# Design review: a nanobody against an HTH AraC/XylS-type domain-containing protein

The target was an HTH AraC/XylS-type domain-containing protein from Bacteroidota.

Target sequence: MLTIYNQTERISSNFKKLIFQNNFLESPSFFAKKLNISTSHLNDCVNSNTGKSVTYWLQNAMIVEAQRLLYYTDNDVKEIAYNLGFEDHSYFSRLFKKISNETPLSFRRKFRE

Starting nanobody, numbered sequentially rather than by an antibody scheme: QVQLVEYGGGSVQAGGYLRLSCVASGSDFDDYDMGWYRQAPGKERELVASIFPDDDPDYADSVKGRFTISRDNAKNTVYLQMNSLKPEDTAVYYCAAFVFESGLKTYWGQGTQVTVSS

A model of the two together, with the target as the first chain:
Amino acid sequence: MLTIYNQTERISSNFKKLIFQNNFLESPSFFAKKLNISTSHLNDCVNSNTGKSVTYWLQNAMIVEAQRLLYYTDNDVKEIAYNLGFEDHSYFSRLFKKISNETPLSFRRKFRE
Amino acid sequence: QVQLVEYGGGSVQAGGYLRLSCVASGSDFDDYDMGWYRQAPGKERELVASIFPDDDPDYADSVKGRFTISRDNAKNTVYLQMNSLKPEDTAVYYCAAFVFESGLKTYWGQGTQVTVSS
């Protein structure tokens, strides 16, 4: 029992470390391969430990980078979306709103007074 | 690779209704963000509705209150119920899936025509 809990926490922690190494544009299978487990097992561990999917954490990391670009640059929303790999800025804005609870423009204005 | 096939397009009088469906091939459908786009002649393709894996829908202002997006993960299917249709809803409607593979990838269906006559 304790060994299973420790493996779940260890896998989830290592997954998050890999994201922080700027791997958030990689597929879930990339992370599973790096951790020598199946994609299904990675998802189970991350869901069990965090209550959120592997895909959610990748989306979250992408949106956190978007927030940084909104704060530190004057790049417009479409340019930020394109640089992060979105083909469509409308979907980017909806994902941003889901994760940040506000639109990209509202987020920028908030931190620029 | 994800393949998407749309069904349910057709012609209807203004004030009528249609229900579109989109069947996805792929083992990870439960993990996809799904959307419906439309493109009228001479106009840019626009996102009209999207739905996240947790059944969290979002809509363009032009369709709020008239269109409902939903998903059935057991059938790998996303739906668009279109009520109170207007001539300006006339377009080719495309199903889209937003998938993390080697980076973020968007898969498109071939589209289904919706025509709303006055």
């Amino acid at each position: 029992m304790l060994t299973i809990y420790n493996q779940t926490e260890r896998i989830s922690s290592n997954f998050k470390k890999l994201i922080f190494q700027n791997n958030f544009l990689e597929s879930p299978s990339f992370f599973a391969k790096k951790l020598n487990i199946s994609t299904s097992h990675l998802n189970d561990c991350v869901n069990s430990n965090t209550g959120k999917s592997v895909t959610y954490w990748l989306q979250n990391a992408m949106i956190v980078e978007a927030q940084r670009l909104l704060y530190y640059t004057d790049n417009d929303v479409k340019e930020i979306a394109y640089n992060l790999g979105f083909e469509d800025h409308s979907y980017f804005s909806r994902l941003f709103k889901k994760i940040s609870n506000e639109t990209p423009l509202s987020f920028r204005r908030k931190f620029r007074e | 690779q994800v393949q998407l096939v749309e069904y349910g397009g057709g012609s209807v009088q203004a004030g009528g209704y249609l229900r579109l469906s989109c069947v996805a091939s792929g083992s990870d459908f439960d993990d996809y963000d799904m959307g419906w786009y439309r493109q009228a002649p001479g106009k840019e393709r626009e996102l009209v509705a999207s739905i996240f894996p947790d059944d969290d829908p979002d809509y363009a202002d032009s369709v709020k209150g008239r269109f409902t997006i939903s998903r059935d993960n057991a059938k790998n299917t996303v739906y668009l119920q279109m009520n109170s249709l207007k001539p300006e809803d006339t377009a080719v409607y495309y199903c889209a899936a937003f998938v993390f593979e080697s980076g973020l990838k968007t898969y498109w269906g071939q589209g289904t025509q919706v025509t709303v006559s006055s």

Every structure and outcome below was computed, and none was confirmed by experiment.

## Step 1: P53F

Put simply, P53F in CDR2 made the binder stick to the target more tightly in the prediction. The proline had made no lasting contact, whereas phenylalanine lay against target T55, Y56 and Q59. The large ring probably helped by covering more of that helix.

Binder L47 and F52 also gained contacts with target R94, while binder D31 eased away from target T55 and binder E101 lost its backbone-to-backbone hydrogen bond with target S27. The replacement was carried forward.

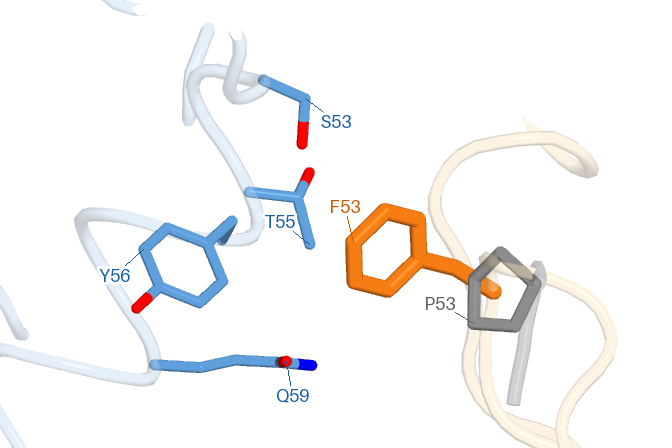
P53F with target S53, T55, Y56 and Q59, showing the old side chain in gray, the new in orange and target residues in blue. Each close-up shows one of several predicted models, with close polar atoms joined by dashes; the text goes by what most predictions agree on, which may be fewer bonds.

## Step 2: L104I

L104I in CDR3, compared with the best design so far, was predicted to enhance affinity. Leucine had rested on target F86. Isoleucine reached target M62 and Y91 as well, and its backbone hydrogen-bonded to those of target G85 and E87. Next door, binder K105 gained a salt bridge to target E87, although binder D58 lost a backbone hydrogen bond to target R94.

Isoleucine branches close to the backbone and favors an extended chain, which may have aligned this stretch with the target loop. It was kept.

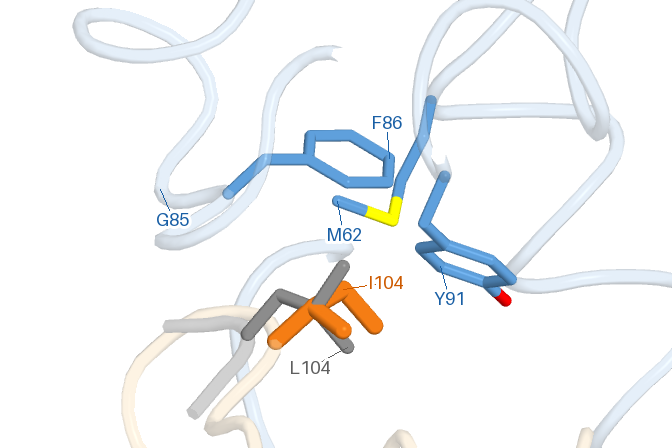
L104I with target M62, G85, F86 and Y91.

## Step 3: Y59L

The Y59L variant, as modelled, probably bound as strongly as the best design so far. Both side chains at this CDR2 position only grazed target R94, so the ring apparently contributed little. Binder L47 lost its backbone hydrogen bond to that arginine at no evident cost. Tyrosine stayed.

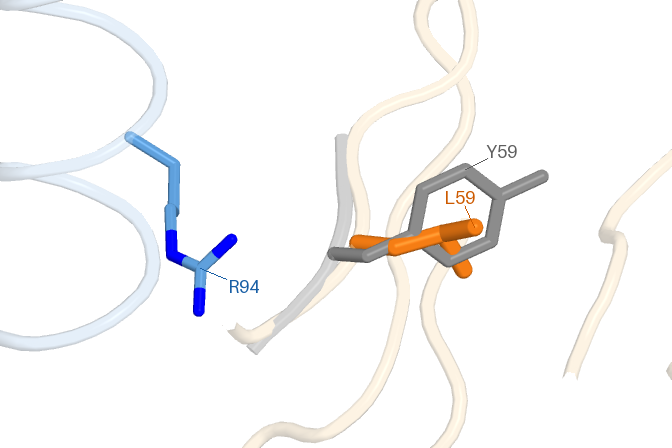
Y59L with target R94.

## Step 4: F53H

The F53H variant was predicted to bind the target about as well. Histidine still leaned on target T55, but exchanged the packing against target Y56 and Q59 for a hydrogen bond to target S53. The polar contact may have offset the smaller covered surface. Phenylalanine was retained.

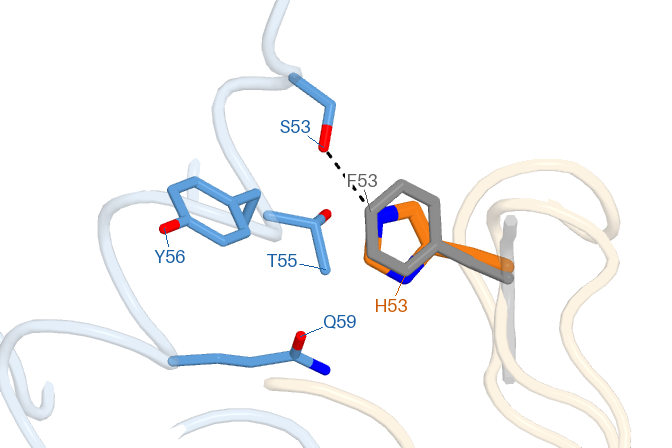
F53H with target S53, T55, Y56 and Q59.

## Step 5: E101P

With E101P in CDR3, the complex was expected to form less readily. Glutamate had only skimmed target L25, E26 and S27, and proline skimmed the latter two, so the contacts did not explain the loss. Proline restricts the backbone and removes its amide hydrogen, either of which might have disturbed the loop. It was not adopted.

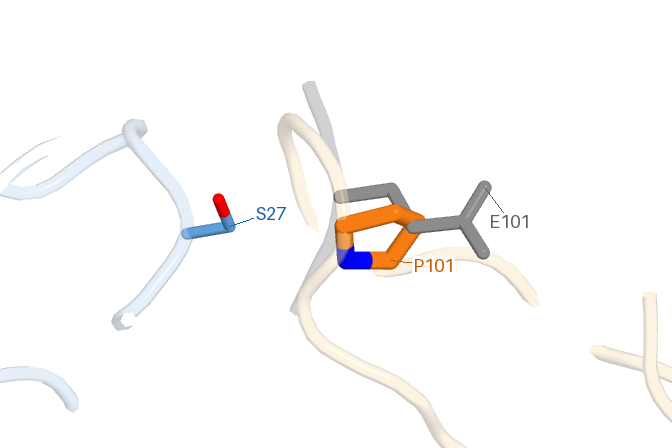
E101P with target S27.

## Step 6: D31E and D54E

In short, D31E and D54E together left the binder's predicted hold on the target as it was. Binder position 31, in CDR1, remained at the fringe of target T55. In CDR2, the longer E54 preserved the salt bridge to target K98, while binder D56 lost its own. One acidic partner may have sufficed for that lysine. Neither replacement was kept.

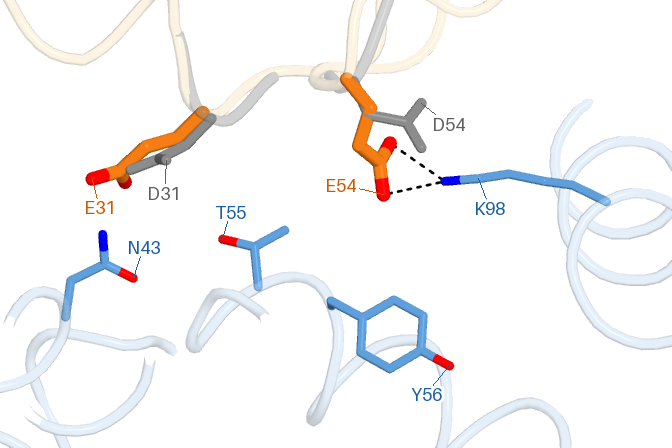
D31E and D54E with target N43, T55, Y56 and K98.

## Step 7: D54E and D58Y

The CDR2 pair D54E and D58Y was predicted to reduce affinity relative to the best design so far. Binder E54 again paired with target K98, but Y58 merely lay against target R94, where aspartate had formed a salt bridge. Binder framework residues Y37 and L47 lost contacts with target D88, S90 and R94, while binder D31 and F98 gained packing on target T55 and D88, respectively.

Since D54E had been tolerated in step 6, the missing charge at position 58 was the likelier cause, though D58Y was never tested alone. Both aspartates stayed.

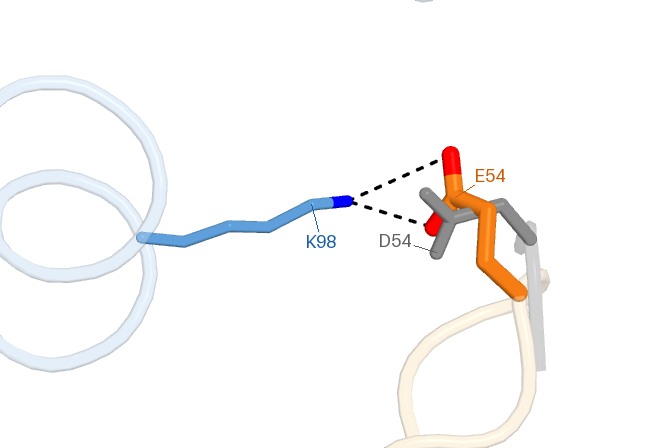
D54E with target K98.

## Step 8: F52D

The F52D variant probably bound less strongly, according to the prediction. This CDR2 phenylalanine had spread across target R94, L95 and K98. Aspartate reached only the lysine, forming a salt bridge as binder D56 lost its own. Despite its positive charges, the patch seemed to prefer a ring covering the leucine and the hydrocarbon stems of the basic residues. The replacement was dropped.

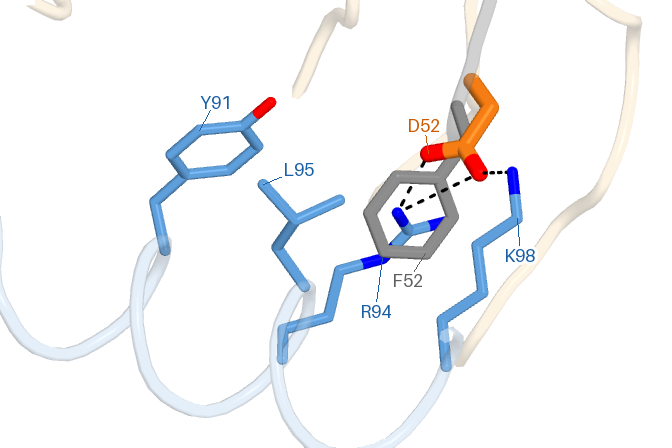
F52D with target Y91, R94, L95 and K98.

## Step 9: G103R

The G103R variant was computed to bind the target worse. Glycine in CDR3 had shared a backbone-to-backbone hydrogen bond with target L25. Arginine lost it, instead touching target G85 and hydrogen-bonding to the backbone of target Y82. Glycine's small size and flexibility may have been needed for the original approach, and it stayed.

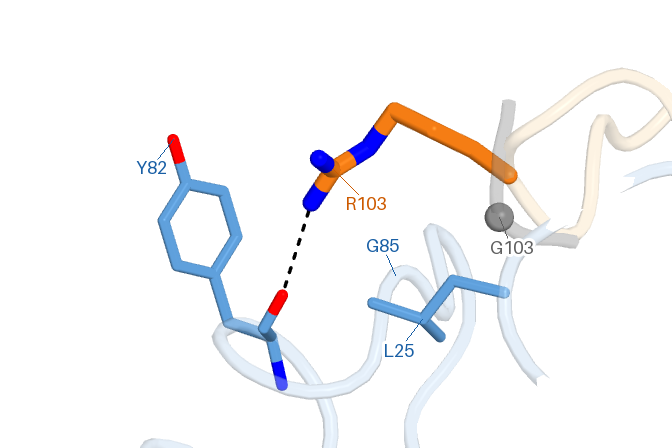
G103R with target L25, Y82 and G85.

## Step 10: F52Y and S102A

After F52Y and S102A, the complex was predicted to form as readily as before. Tyrosine kept a ring over target L95 and K98, and hydrogen-bonded to the backbone of target R94 in place of packing against that residue. In CDR3, alanine brushed target L25 as lightly as serine had. Either aromatic appeared acceptable at binder position 52, but the pair was not carried forward.

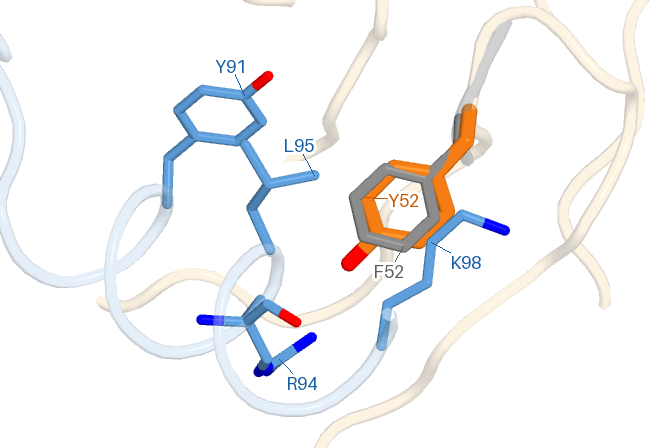
F52Y with target Y91, R94, L95 and K98.

## Step 11: F98M

Put simply, F98M in CDR3 left the modelled binder sticking just as before. Methionine took over the contact with target Y91, suggesting that a flexible nonpolar chain could serve there as well as a ring. The best design so far was unchanged.

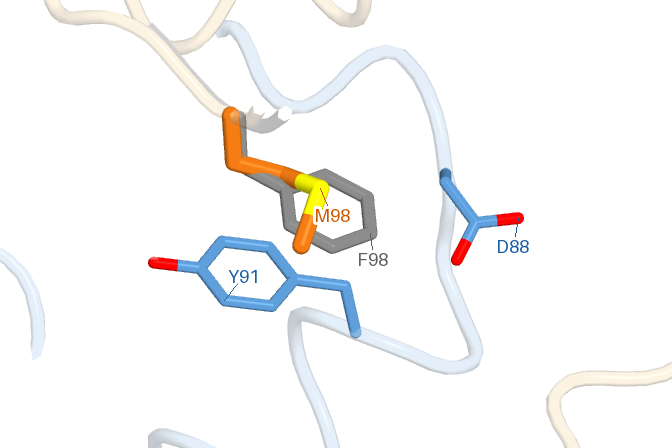
F98M with target D88 and Y91.

## Step 12: F98H and F100I

F98H and F100I, both in CDR3, were predicted to enhance affinity over the best design so far. Histidine maintained the contact with target Y91. Isoleucine sat against target P28, L58 and M62 as phenylalanine had, but touched target T55 instead of Q59. Binder L47 lost its backbone hydrogen bond to target R94.

A compact branched side chain may have fitted this largely nonpolar patch better, or histidine may have suited the neighborhood of the tyrosine. The contacts changed too little to say, and neither replacement was tested alone. Both were carried forward.

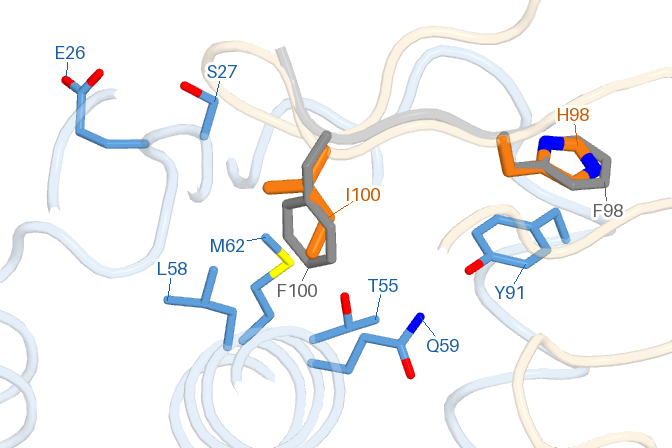
F98H and F100I with target residues including T55, L58, Q59, M62 and Y91.

## Step 13: D31E

The D31E variant was expected to bind about as strongly. Aspartate had only light contact with target N43 and T55, and glutamate added an equally faint one with target P28. The extra reach found no firm partner, so aspartate remained.

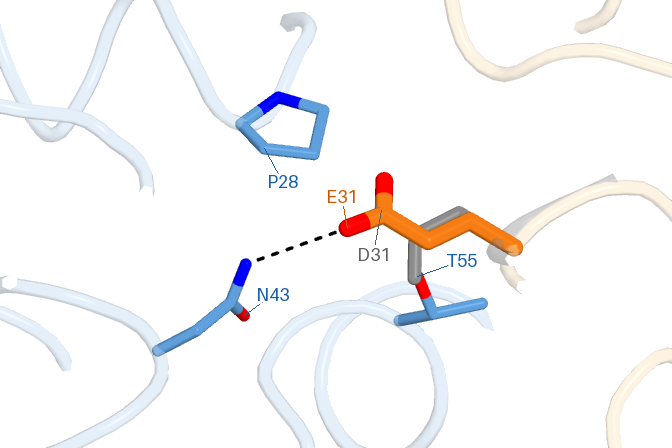
D31E with target P28, N43 and T55.

## Step 14: Y59W and G103Y

The variant with Y59W and G103Y bound the target worse in the prediction. Binder W59 scarcely met target R94, like the tyrosine before it. Binder Y103 settled against target G85 and E87 but gave up the backbone bond to target L25. New contacts from binder D58 to target R94 and binder S102 to target E26 did not compensate.

The resemblance to step 9 pointed to the loss of glycine, although a cost from tryptophan could not be excluded. Both replacements were dropped.

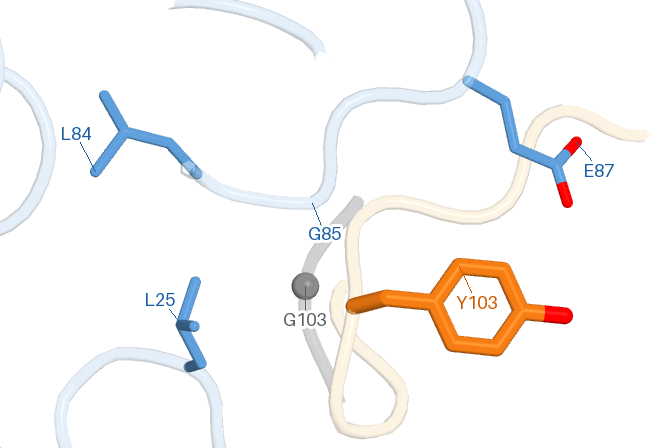
G103Y with target L25, L84, G85 and E87.

## Step 15: T106H

With T106H in CDR3, the complex was predicted to form less readily. Histidine kept threonine's backbone hydrogen bond to target E87 and added contact with target D88, and binder L47 regained its bond to target R94. However, binder K105 no longer packed against target E87. The bulkier ring may have displaced its neighbor, though the contacts gave no clear verdict. Threonine stayed.

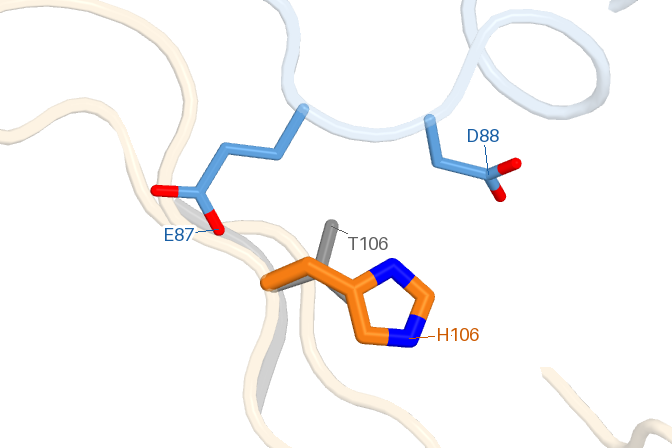
T106H with target E87 and D88.

## Step 16: F52Q and K105R

In plain terms, F52Q with K105R loosened the binder's predicted grip. Glutamine abandoned target R94, L95 and K98 for a hydrogen bond to target Q59. Arginine still lay against target E87, but without lysine's salt bridge.

The wider interface shifted too. Binder D33 lost its bond to target Q59, and binder Y37 switched from target D88 to R94. Binder D31 met target P28, and binder D58 paired with target K98. Either replacement could have contributed, and neither was kept.

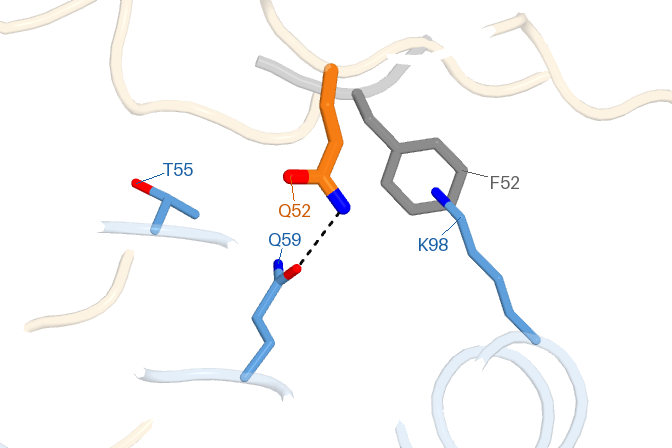
F52Q with target T55, Q59 and K98, the old binder overlaid on the new pose.

## Step 17: F53H

F53H, now made in the design carrying H98 and I100, was predicted to preserve affinity. As in step 4, histidine held on to target T55 and traded target Y56 and Q59 for a hydrogen bond to target S53. The exchange again looked even, and phenylalanine remained.

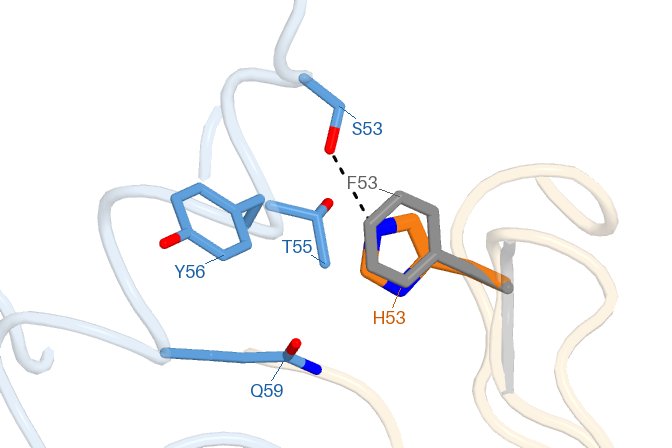
F53H with target S53, T55, Y56 and Q59.

## Step 18: T106S

The T106S variant, as computed, probably bound just as strongly. Serine preserved the backbone hydrogen bond to target E87, and binder H98 gained contact with target D88. Threonine's methyl group thus seemed dispensable, whereas histidine's bulk had been unwelcome. Serine was not adopted.

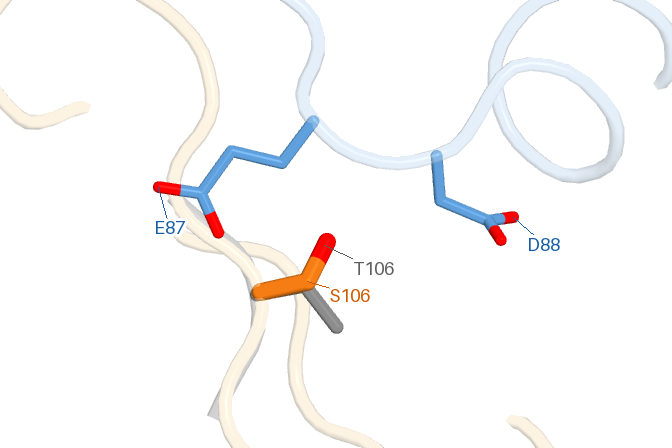
T106S with target E87 and D88.

## Step 19: F52V and F53H

The variant with F52V and F53H was predicted to bind the target worse. Valine touched target K98 but no longer R94 or L95, while histidine again engaged target S53 and T55. Because F53H alone had been neutral in this same design, valine was the probable cause: although nonpolar, it seemed too short to span the patch. Neither was kept.

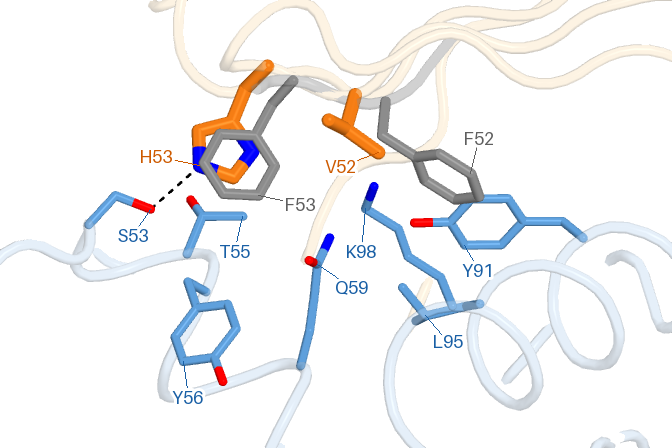
F52V and F53H with target S53, T55, Y56, Q59, Y91, L95 and K98.

## The final design: P53F, F98H, F100I and L104I

The best design overall emerged from step 12. It was predicted to bind far better than the starting nanobody, and its interface was modelled with confidence.

Final sequence: QVQLVEYGGGSVQAGGYLRLSCVASGSDFDDYDMGWYRQAPGKERELVASIFFDDDPDYADSVKGRFTISRDNAKNTVYLQMNSLKPEDTAVYYCAAHVIESGIKTYWGQGTQVTVSS

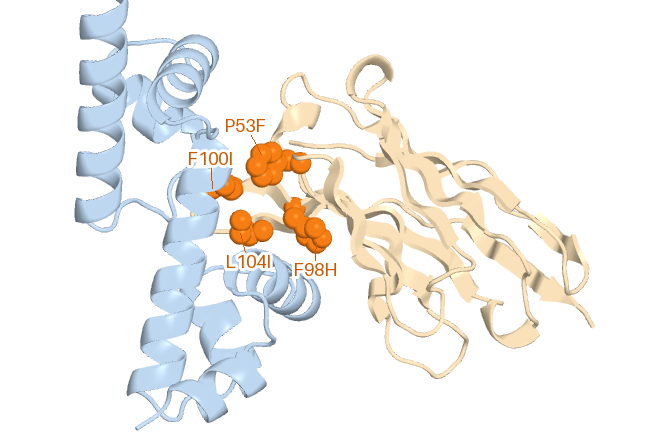
The final complex, with the target in pale blue, the binder in pale orange and side chains changed from the start as orange spheres.

## What this target wants from a binder

In CDR2, the predictions favored adjacent rings. Binder position 52 did best with phenylalanine or tyrosine over target R94, L95 and K98, and position 53 with phenylalanine or histidine against target T55. Binder D54 and D56 paired with target K98, and binder D58, whose charge appeared worth keeping, with target R94.

In CDR3, they favored compact nonpolar packing and backbone hydrogen bonds. Binder I100, introduced together with H98, covered target P28, T55, L58 and M62, while binder I104 covered target M62, F86 and Y91. Binder G103 bonded to the backbone of target L25, and target E87 was best met by binder K105 and a small threonine or serine at 106.

Binder D33, Y37 and L47 supplied further contacts but were never varied, and binder positions 31 and 59 offered no predicted gain. The predictions argued against aspartate or valine at binder position 52, proline at 101, large side chains at 103 and histidine at 106. D58Y, F52Q and K105R also warranted caution, though each appeared only as part of a pair.